# Designing a minibinder against a Bacteroides DUF6108 family protein

The target was a DUF6108 family protein from Bacteroides: MKKILFFLFCLLAVTTHAYAQSGMNVAPVFGKTTLGKGQKEIIIKGRELKPYNLEYFRSQTLKTTPGQRDAIEKLVKADGQEAADKEIGTIGGHIYYAFYCFRKTDGSYSYLFYRNNTLRNRKSQEITLIYMEGHATLEQLKKMFN

The starting design was an 89-residue minibinder: DPEVKKLHIEYSFALIRFAMSGGEKDREAQDKILEAAKEIVEAIKDVEEKRRYVESLESELDPYFGYKKMGPKAKKALAEARQILAESQ

Co-folded model of the target and the binder:
Amino acid sequence: MKKILFFLFCLLAVTTHAYAQSGMNVAPVFGKTTLGKGQKEIIIKGRELKPYNLEYFRSQTLKTTPGQRDAIEKLVKADGQEAADKEIGTIGGHIYYAFYCFRKTDGSYSYLFYRNNTLRNRKSQEITLIYMEGHATLEQLKKMFN
Amino acid sequence: DPEVKKLHIEYSFALIRFAMSGGEKDREAQDKILEAAKEIVEAIKDVEEKRRYVESLESELDPYFGYKKMGPKAKKALAEARQILAESQ
Repeated sequence: MKKILFFLFCLLAVTTHAYAQSGMNVAPVFGKTTLGKGQKEIIIKGRELKPYNLEYFRSQTLKTTPGQRDAIEKLVKADGQEAADKEIGTIGGHIYYAFYCFRKTDGSYSYLFYRNNTLRNRKSQEITLIYMEGHATLEQLKKMFN
Repeated sequence: DPEVKKLHIEYSFALIRFAMSGGEKDREAQDKILEAAKEIVEAIKDVEEKRRYVESLESELDPYFGYKKMGPKAKKALAEARQILAESQ
């Protein structure tokens, strides 16, 4: 009984942390190791982010099937409903890119970038997701893009 | 490697700018993507990883960078990335 209660508490704490940390509909897409060969992922948390006024950076390029891309696009659309600011480009009724800014309760920001390269390159099977957190404002990030 | 991490951040920022600016008309974003990618290829030590990265550049970035649409800096960066891979094999 005590081991079961401890396990449930640990499971709840892990589950709560995961949902609170991500908070996004696309969160389950990140870290999926079963999406196949050619997946590329970069996670950066340290001093390399200080020049950008960021505290977390995660980039992931995924090889996907058409069905997986459709499912991911639905999740990206759902996340856009909660964005404080967004820019979206479409091709043929599908999201080619999306860039979202979210305000966090602690006064910092989170950002999501999505690109479906298969809409402009028929040889491509790849989508890109980039997630960022920190105190950089949207204006500051856009200047850094230049 | 901190320098490689910095290169990946810069690559990602250039990719975001490229997507948001309407793509192939943004010559500066195009140049930044390919110059960062060349430096990443140069920094990768594992030959098989380097090869996969160059193949990704050729297949995932090229339709809007097509050789005739690339600026001279971007063409040079891609050619240098291919040469670095060839010299590593």

All structures and binding outcomes here were predicted from modeled interfaces, and none was measured.

Binder helix 1 lay along a largely hydrophobic face of the target. At its beginning, P2, K5 and H8 met a patch formed by target I42, I44 and E48. In the middle, I9 rested against target I44, L49, Y52 and F57, S12 against target F57, and F13 among target Y52, M132, M144 and F145. Farther along, L15, I16, A19 and M20 covered the region around target Y97, F99, F113 and I130, while R17 lay against target F145 and N146.

The other contacts were more polar. K32 in binder helix 2 hydrogen-bonded to the backbone of target N146, and S56 and E60 in helix 3 bonded to target K40 and N117, respectively. The following loop placed P63 and Y64 against target R120.

## Step 1: F13H

Status of F13H: predicted affinity diminished versus the starting design, which remained the current lead. Histidine at this helix 1 position still touched target Y52 and F145 but no longer reached M132 or M144. Its smaller, more polar ring was probably a poorer match for a pocket of aromatic and methionine side chains.

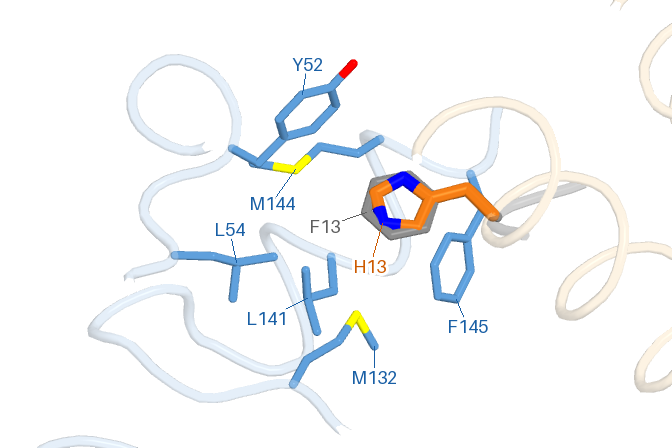
F13H beside target Y52, M132, M144 and F145, with the old side chain in gray, the new one in orange and target residues in blue. In every panel, a dashed line is a polar contact in that particular model; some don't hold up in repeat predictions, and the text doesn't count them.

## Step 2: L15M+I16F+R17K

With L15M+I16F+R17K installed, the design was predicted to be a far inferior binder and was set aside. In helix 1, M15 gave up target F113 and T128 while adding a backbone hydrogen bond to R115. F16 traded target I130 for F99, and K17 kept arginine's partners. A disturbed fit against the target's strands was plausible, though no single change could be blamed.

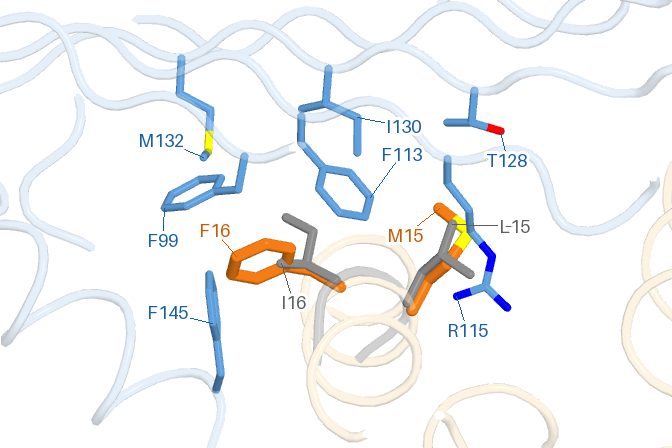
I16F and L15M with target F99, F113, R115, T128 and I130.

## Step 3: F13W+K32Y+Y64H

The F13W+K32Y+Y64H variant, set against the current lead, was a weaker binder in the prediction and was not kept. W13 retained phenylalanine's partners and added target L54 and L141. However, Y32 lost the hydrogen bond to target N146, and H64 let go of target R120. Those losses may have outweighed a fuller pocket, or tryptophan may itself have fitted less well.

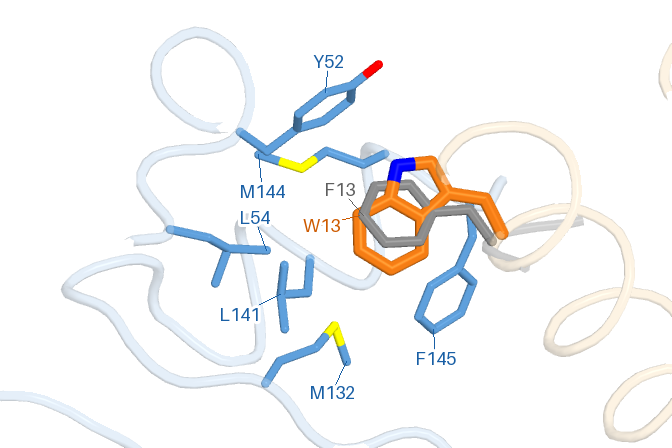
F13W among target Y52, L54, M132, L141, M144 and F145.

## Step 4: I9Y+S12F+R17L+P63Q

Once the binder acquired I9Y+S12F+R17L+P63Q, the complex was predicted to be far less stable, and the lead stood. The binder could not be placed reliably, so there were no new contacts to read. Binder I9 and S12 had both rested on target F57, and aromatic rings at both positions might have crowded that part of helix 1.

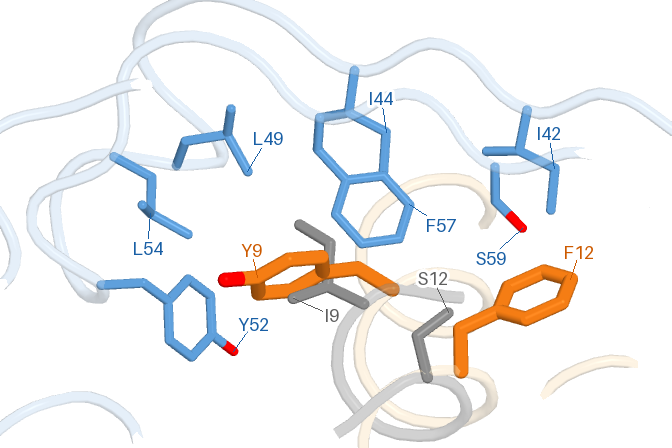
I9Y and S12F with target I44, L49, Y52 and F57.

## Step 5: E60Q

The E60Q variant was a keeper, predicted to bind the target better, and became the current lead. In helix 3, E60 had hydrogen-bonded to target N117 but sat near the negative charge of target E126. Glutamine has a similar shape without the charge, so it probably relieved that repulsion. Its backbone bonded to target R115. Nearby, binder S59 gained a hydrogen bond to target E126, and the backbone of binder D62 bonded to target N117.

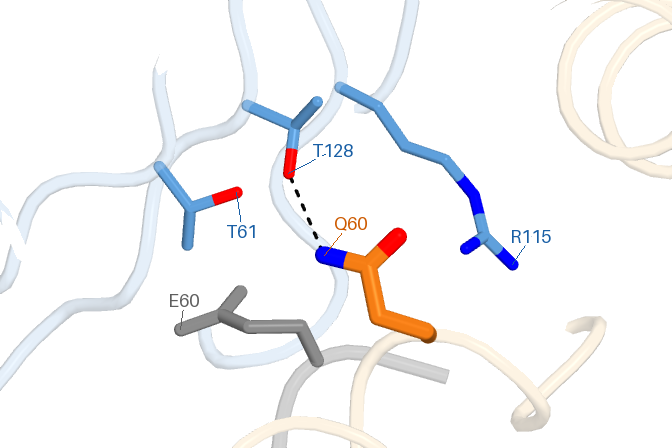
E60Q near target T61, R115 and T128, with the old binder laid onto the new pose.

## Step 6: K5L+H8L+E28L

Status of K5L+H8L+E28L: predicted affinity fell sharply versus the current lead, which was retained. In helix 1, L5 still met target I44 and E48, and L8 still met target I42. Position 28 in helix 2 lost only a faint contact with target N146. Removing lysine's positive charge beside target E48 may have mattered, but the contacts did not clearly explain so large a drop.

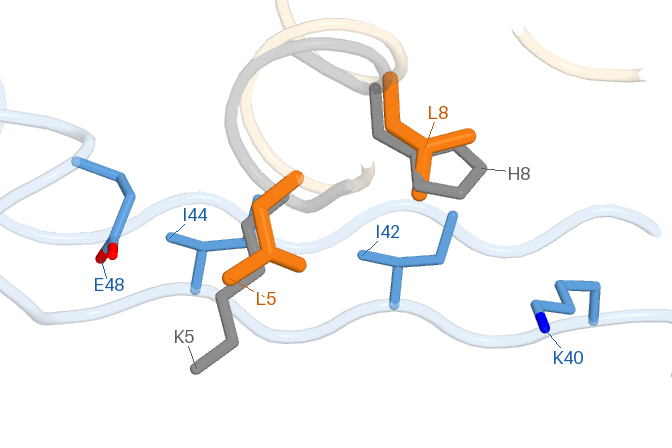
K5L and H8L with target K40, I42, I44 and E48.

## Step 7: I16E

With I16E installed, the design was modeled as a far inferior binder and was discarded. Glutamate occupied the same place on helix 1 as isoleucine, against target F113, I130 and F145. The likely cost was chemical: a carboxylate buried among nonpolar side chains gives up its water and finds no partner for its charge.

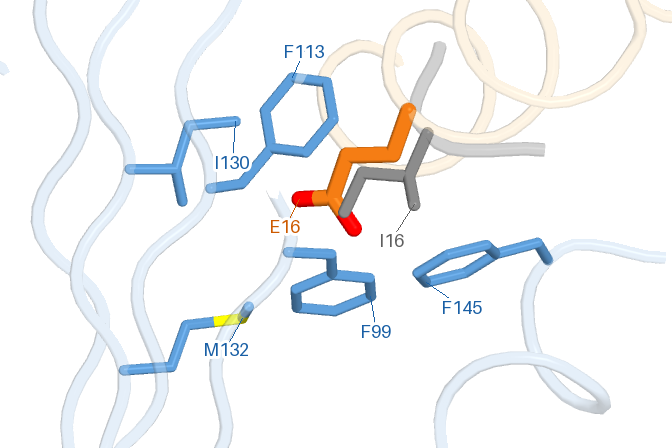
I16E among target F99, F113, I130, M132 and F145.

## Step 8: L15T+R17N+S59P+F65Y

The L15T+R17N+S59P+F65Y variant, set against the current lead, was computed to be a weaker binder and went no further. T15 offered a smaller, polar side chain to target F113 and R115, and N17 no longer reached target N146. P59 exchanged the hydrogen bond to target E126 for a backbone bond to N117, while loop residue Y65 moved from target Y96 and N117 to T118. Any of these could have contributed.

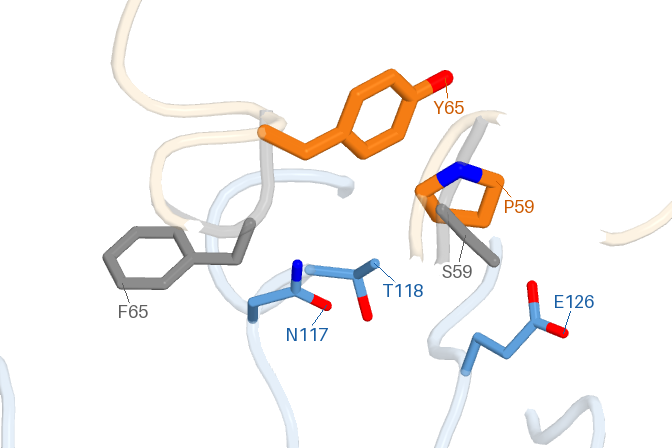
F65Y and S59P near target N117, T118 and E126, with the old binder laid onto the new pose.

## Step 9: S12L

When the binder acquired S12L, the modeled complex became far less stable, so serine stayed. Leucine kept target F57 and reached I130, but other helix 1 contacts disappeared: P2 with target E48, I9 with target L49, and L15 with target F113. This suggested a tight space in which a larger side chain kept the rest of the helix from settling.

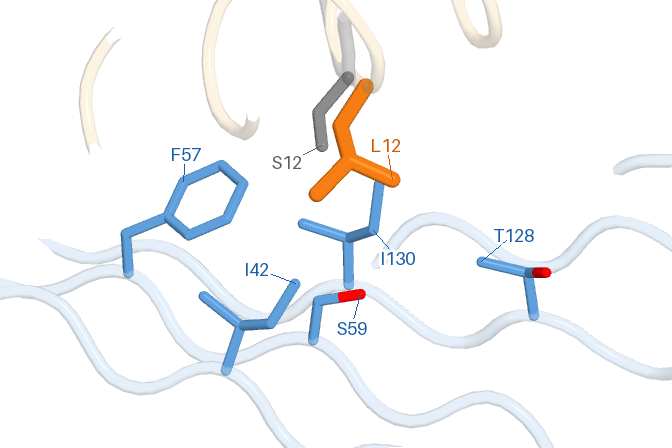
S12L beside target I42, F57, S59, T128 and I130.

## Step 10: D31N+A43K+Y53R+S59N

The D31N+A43K+Y53R+S59N variant was a keeper, expected to bind better, and became the current lead with E60Q still in place. In helix 3, R53 lay against target Q39 and hydrogen-bonded to it, where tyrosine had made no lasting contact. Neighboring binder R52 gained a bond to the backbone of target G38.

N59 replaced serine's hydrogen bond to target E126 with a backbone bond to N117 and packing against T118 and E126. Positions 31 and 43 in helix 2 stayed off the interface. The helix 3 changes seemed the likelier contributors, although neither was tested alone.

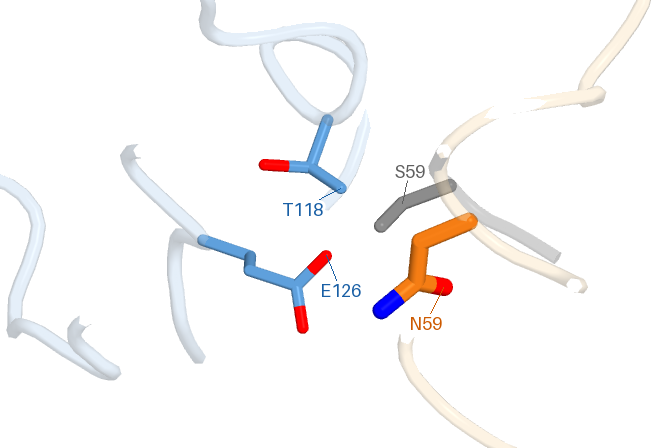
S59N beside target T118 and E126.

## Step 11: L15V

Status of L15V: predicted affinity diminished versus the current lead, and leucine was kept. Valine still met target F113 but held target R115 through a backbone hydrogen bond instead of packing against it. Binder M20 also lost target Y97. The shorter side chain probably covered this patch less well than leucine's particular shape did.

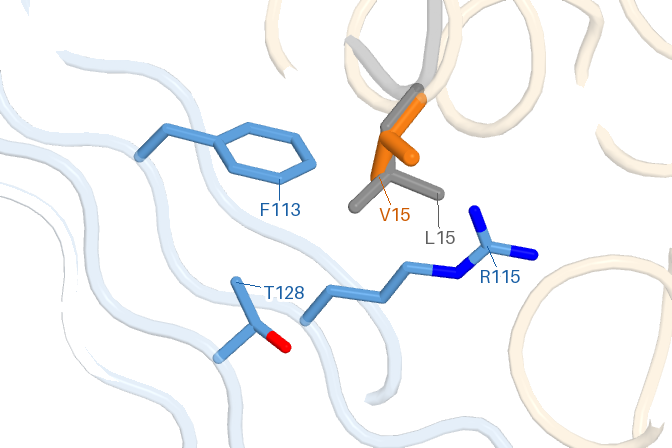
L15V with target F113, R115 and T128.

## Step 12: Y11K

With Y11K installed, the design was predicted to be a roughly equivalent binder, and the lead was unchanged. Neither residue at this helix 1 position engaged the target steadily. Gains elsewhere, such as binder L15 reaching target T128, may have balanced the hydrogen bonds lost by binder N59 and Q60.

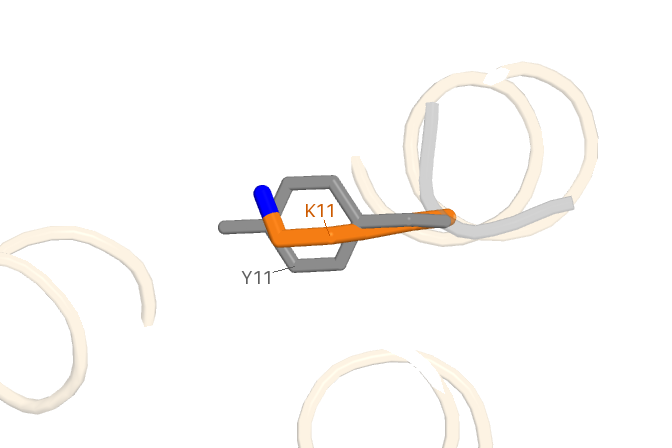
Y11K, with no target residue close enough to be drawn.

## Step 13: K6F+S12I+E55Q+S56K

Set against the current lead, the K6F+S12I+E55Q+S56K variant was a far weaker binder in the model and was dropped. F6 spread over target E48, P51 and Y52, and I12 reached beyond target F57 to target S59 and I130. In helix 3, however, Q55 lost a salt bridge to target K63, and K56 lost serine's hydrogen bonds to target Q39 and E126. Bulk at binder position 12 was again a suspect, as were the missing polar contacts.

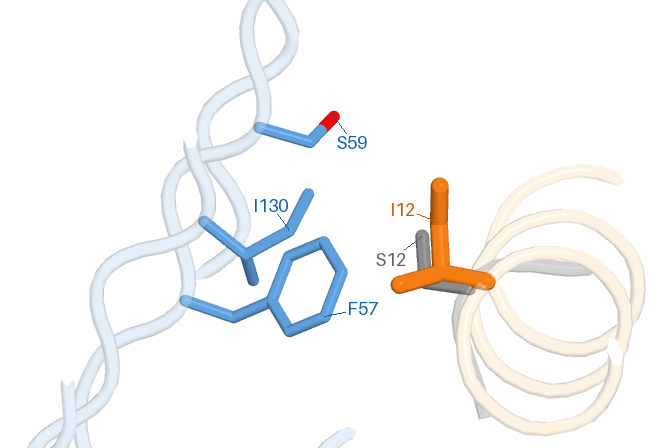
S12I with target F57, S59 and I130.

## Step 14: F13L+R17D+R52T+S56Y

After the binder acquired F13L+R17D+R52T+S56Y, the complex was computed to be far less stable, and the lead held. L13 lost target M132 and M144, as histidine had, hinting that hydrophobicity alone was not enough there. D17 lost target N146, and T52 lost the bond to target G38. Y56 found new partners, including target K37, T61 and K63, but the salt bridge from binder E55 to target K63 disappeared. The individual costs could not be separated.

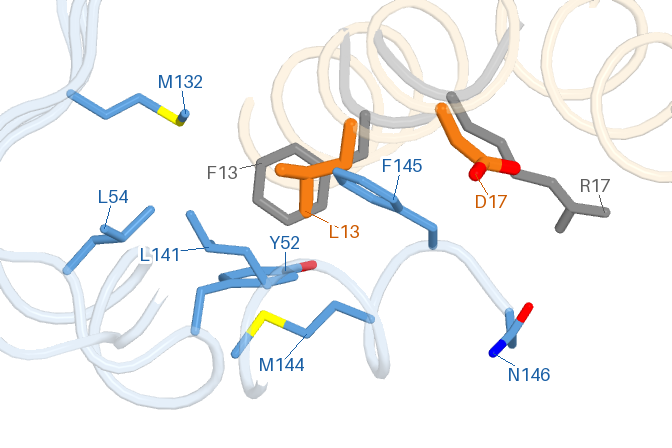
F13L and R17D with target Y52, M132, M144, F145 and N146.

## Step 15: L15F+F18N+E28K+S56V

The L15F+F18N+E28K+S56V variant was one to drop, predicted to bind much worse. F15 added target T128, N18 only grazed target R115 as phenylalanine had, and K28 bonded to the backbone of target N146. V56, lacking a hydroxyl, lost the bonds to target Q39 and E126, and binder R53, E55 and N59 also shed contacts. A loosened helix 3 was one possible explanation.

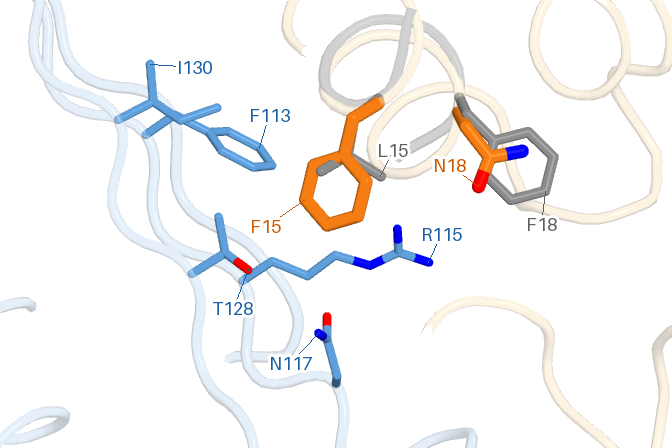
L15F and F18N with target F113, R115, N117 and T128.

## Step 16: R17H+R52T+L61N+F65R

Status of R17H+R52T+L61N+F65R: predicted affinity greatly diminished, leaving the current lead in place. H17 added hydrogen bonds to target F145 and N146, but T52 lost target G38 and N61 lost a slight contact with target N117. In the loop, R65 left the hydrophobic patch of target I91 and Y96. The binder's pose also shifted, perhaps because helix 3 and the loop were less well anchored.

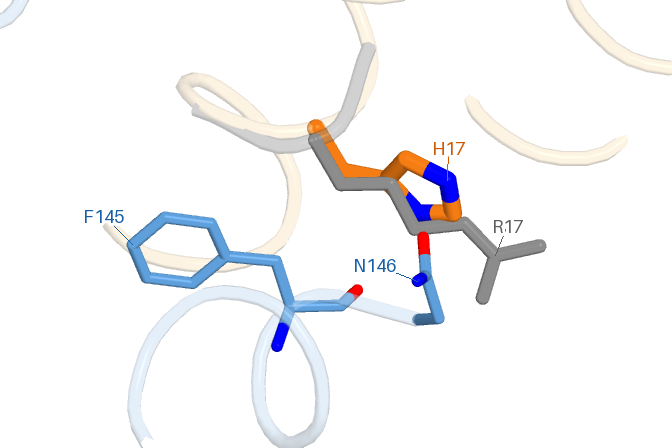
R17H beside target F145 and N146.

## Step 17: Y11K+L34A+R52K

With Y11K+L34A+R52K installed, the design was predicted to be a superior binder and became the current lead. K52 preserved the bond to the backbone of target G38 and now rested against Q39. Binder E49 and R53 gained bonds to the backbone of target K40, although binder Q60 lost bonds to target R115 and N117.

K11 and A34 had no lasting contact with the target. Since Y11K alone had made little difference, the gain probably involved R52K, an indirect effect of L34A in helix 2, or the combination.

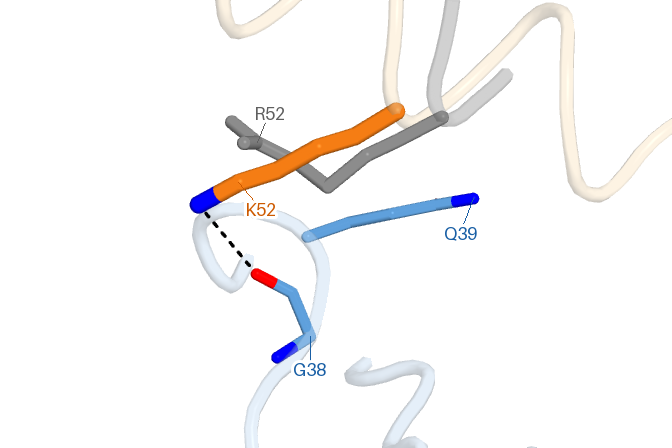
R52K beside target G38 and Q39.

## Step 18: K5H+I9H+L15M+R53Y

The K5H+I9H+L15M+R53Y variant, set against the current lead, was expected to be a weaker binder and was not carried forward. H5 added a hydrogen bond to target E48, while H9 put a polar ring among target I44, L49, Y52 and F57. M15 kept target T128 but lost F113 and R115. Returning position 53 to tyrosine removed the bonds to target Q39 and K40. Both helices may therefore have contributed to the decline.

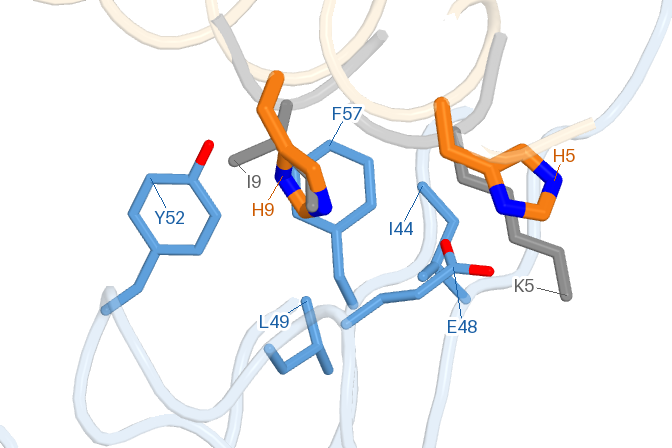
I9H and K5H with target I44, E48, L49, Y52 and F57.

## Step 19: I9V+I16L+Y64R+F65W

Once the binder acquired I9V+I16L+Y64R+F65W, the predicted complex was far less stable, and the changes were discarded. V9 no longer reached target L49 or Y52, and L16 traded target F99 for M132. R64 and W65 lost the loop's hold on the region around target I91, Y96 and R120. The binder took a different pose, so these losses could have been either causes or consequences of the move.

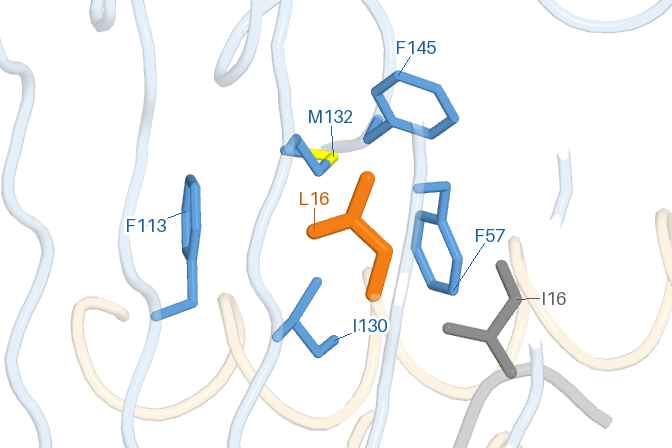
I16L with target F113, I130, M132 and F145, with the old binder laid onto the new pose.

## The final design

The best design was the lead from step 17: DPEVKKLHIEKSFALIRFAMSGGEKDREAQNKIAEAAKEIVEKIKDVEEKRKRVESLENQLDPYFGYKKMGPKAKKALAEARQILAESQ

It carried Y11K+D31N+L34A+A43K+R52K+Y53R+S59N+E60Q and was predicted to bind far better than the start, with a confidently modeled interface. The contact residues of helix 1 were unchanged, and every changed residue that touched the target lay in helix 3.

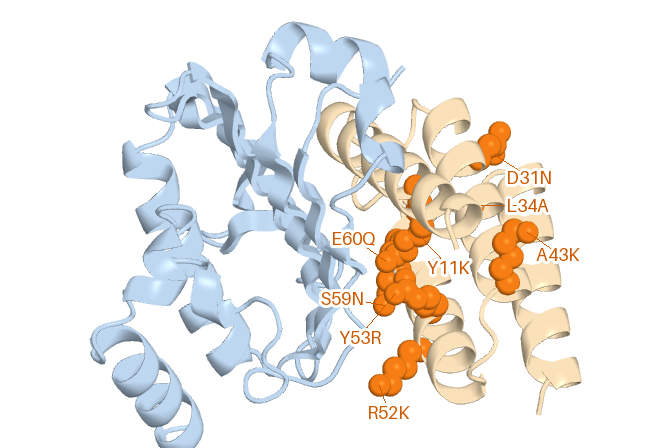
The whole final complex, with the target in pale blue, the binder in pale orange and side chains that differ from the start as orange spheres.

## What this target wants from a binder

The predictions favored a closely fitted hydrophobic face on binder helix 1. Single changes supported phenylalanine at 13 against target Y52, M144 and F145, leucine at 15 against target F113 and R115, nonpolar isoleucine at 16, and a small serine at 12 over target F57. Support for keeping binder K5, I9 and R17 came only from combined changes.

On helix 3, they favored polar side chains, most clearly a neutral glutamine at 60, where glutamate had sat near target E126. Combined changes also favored long, basic K52 and R53 toward target G38, Q39 and K40, a small hydrogen-bonding S56, and N59 beside target N117 and T118. In the binder's loop, they supported keeping aromatic Y64 and F65 against the patch around target I91.

The predictions disfavored bulk at binder position 12, a smaller polar ring at 13, a shorter side chain at 15, buried charge at 16 and negative charge at 60. Added local contacts were a poor guide when contacts elsewhere along the binder were lost.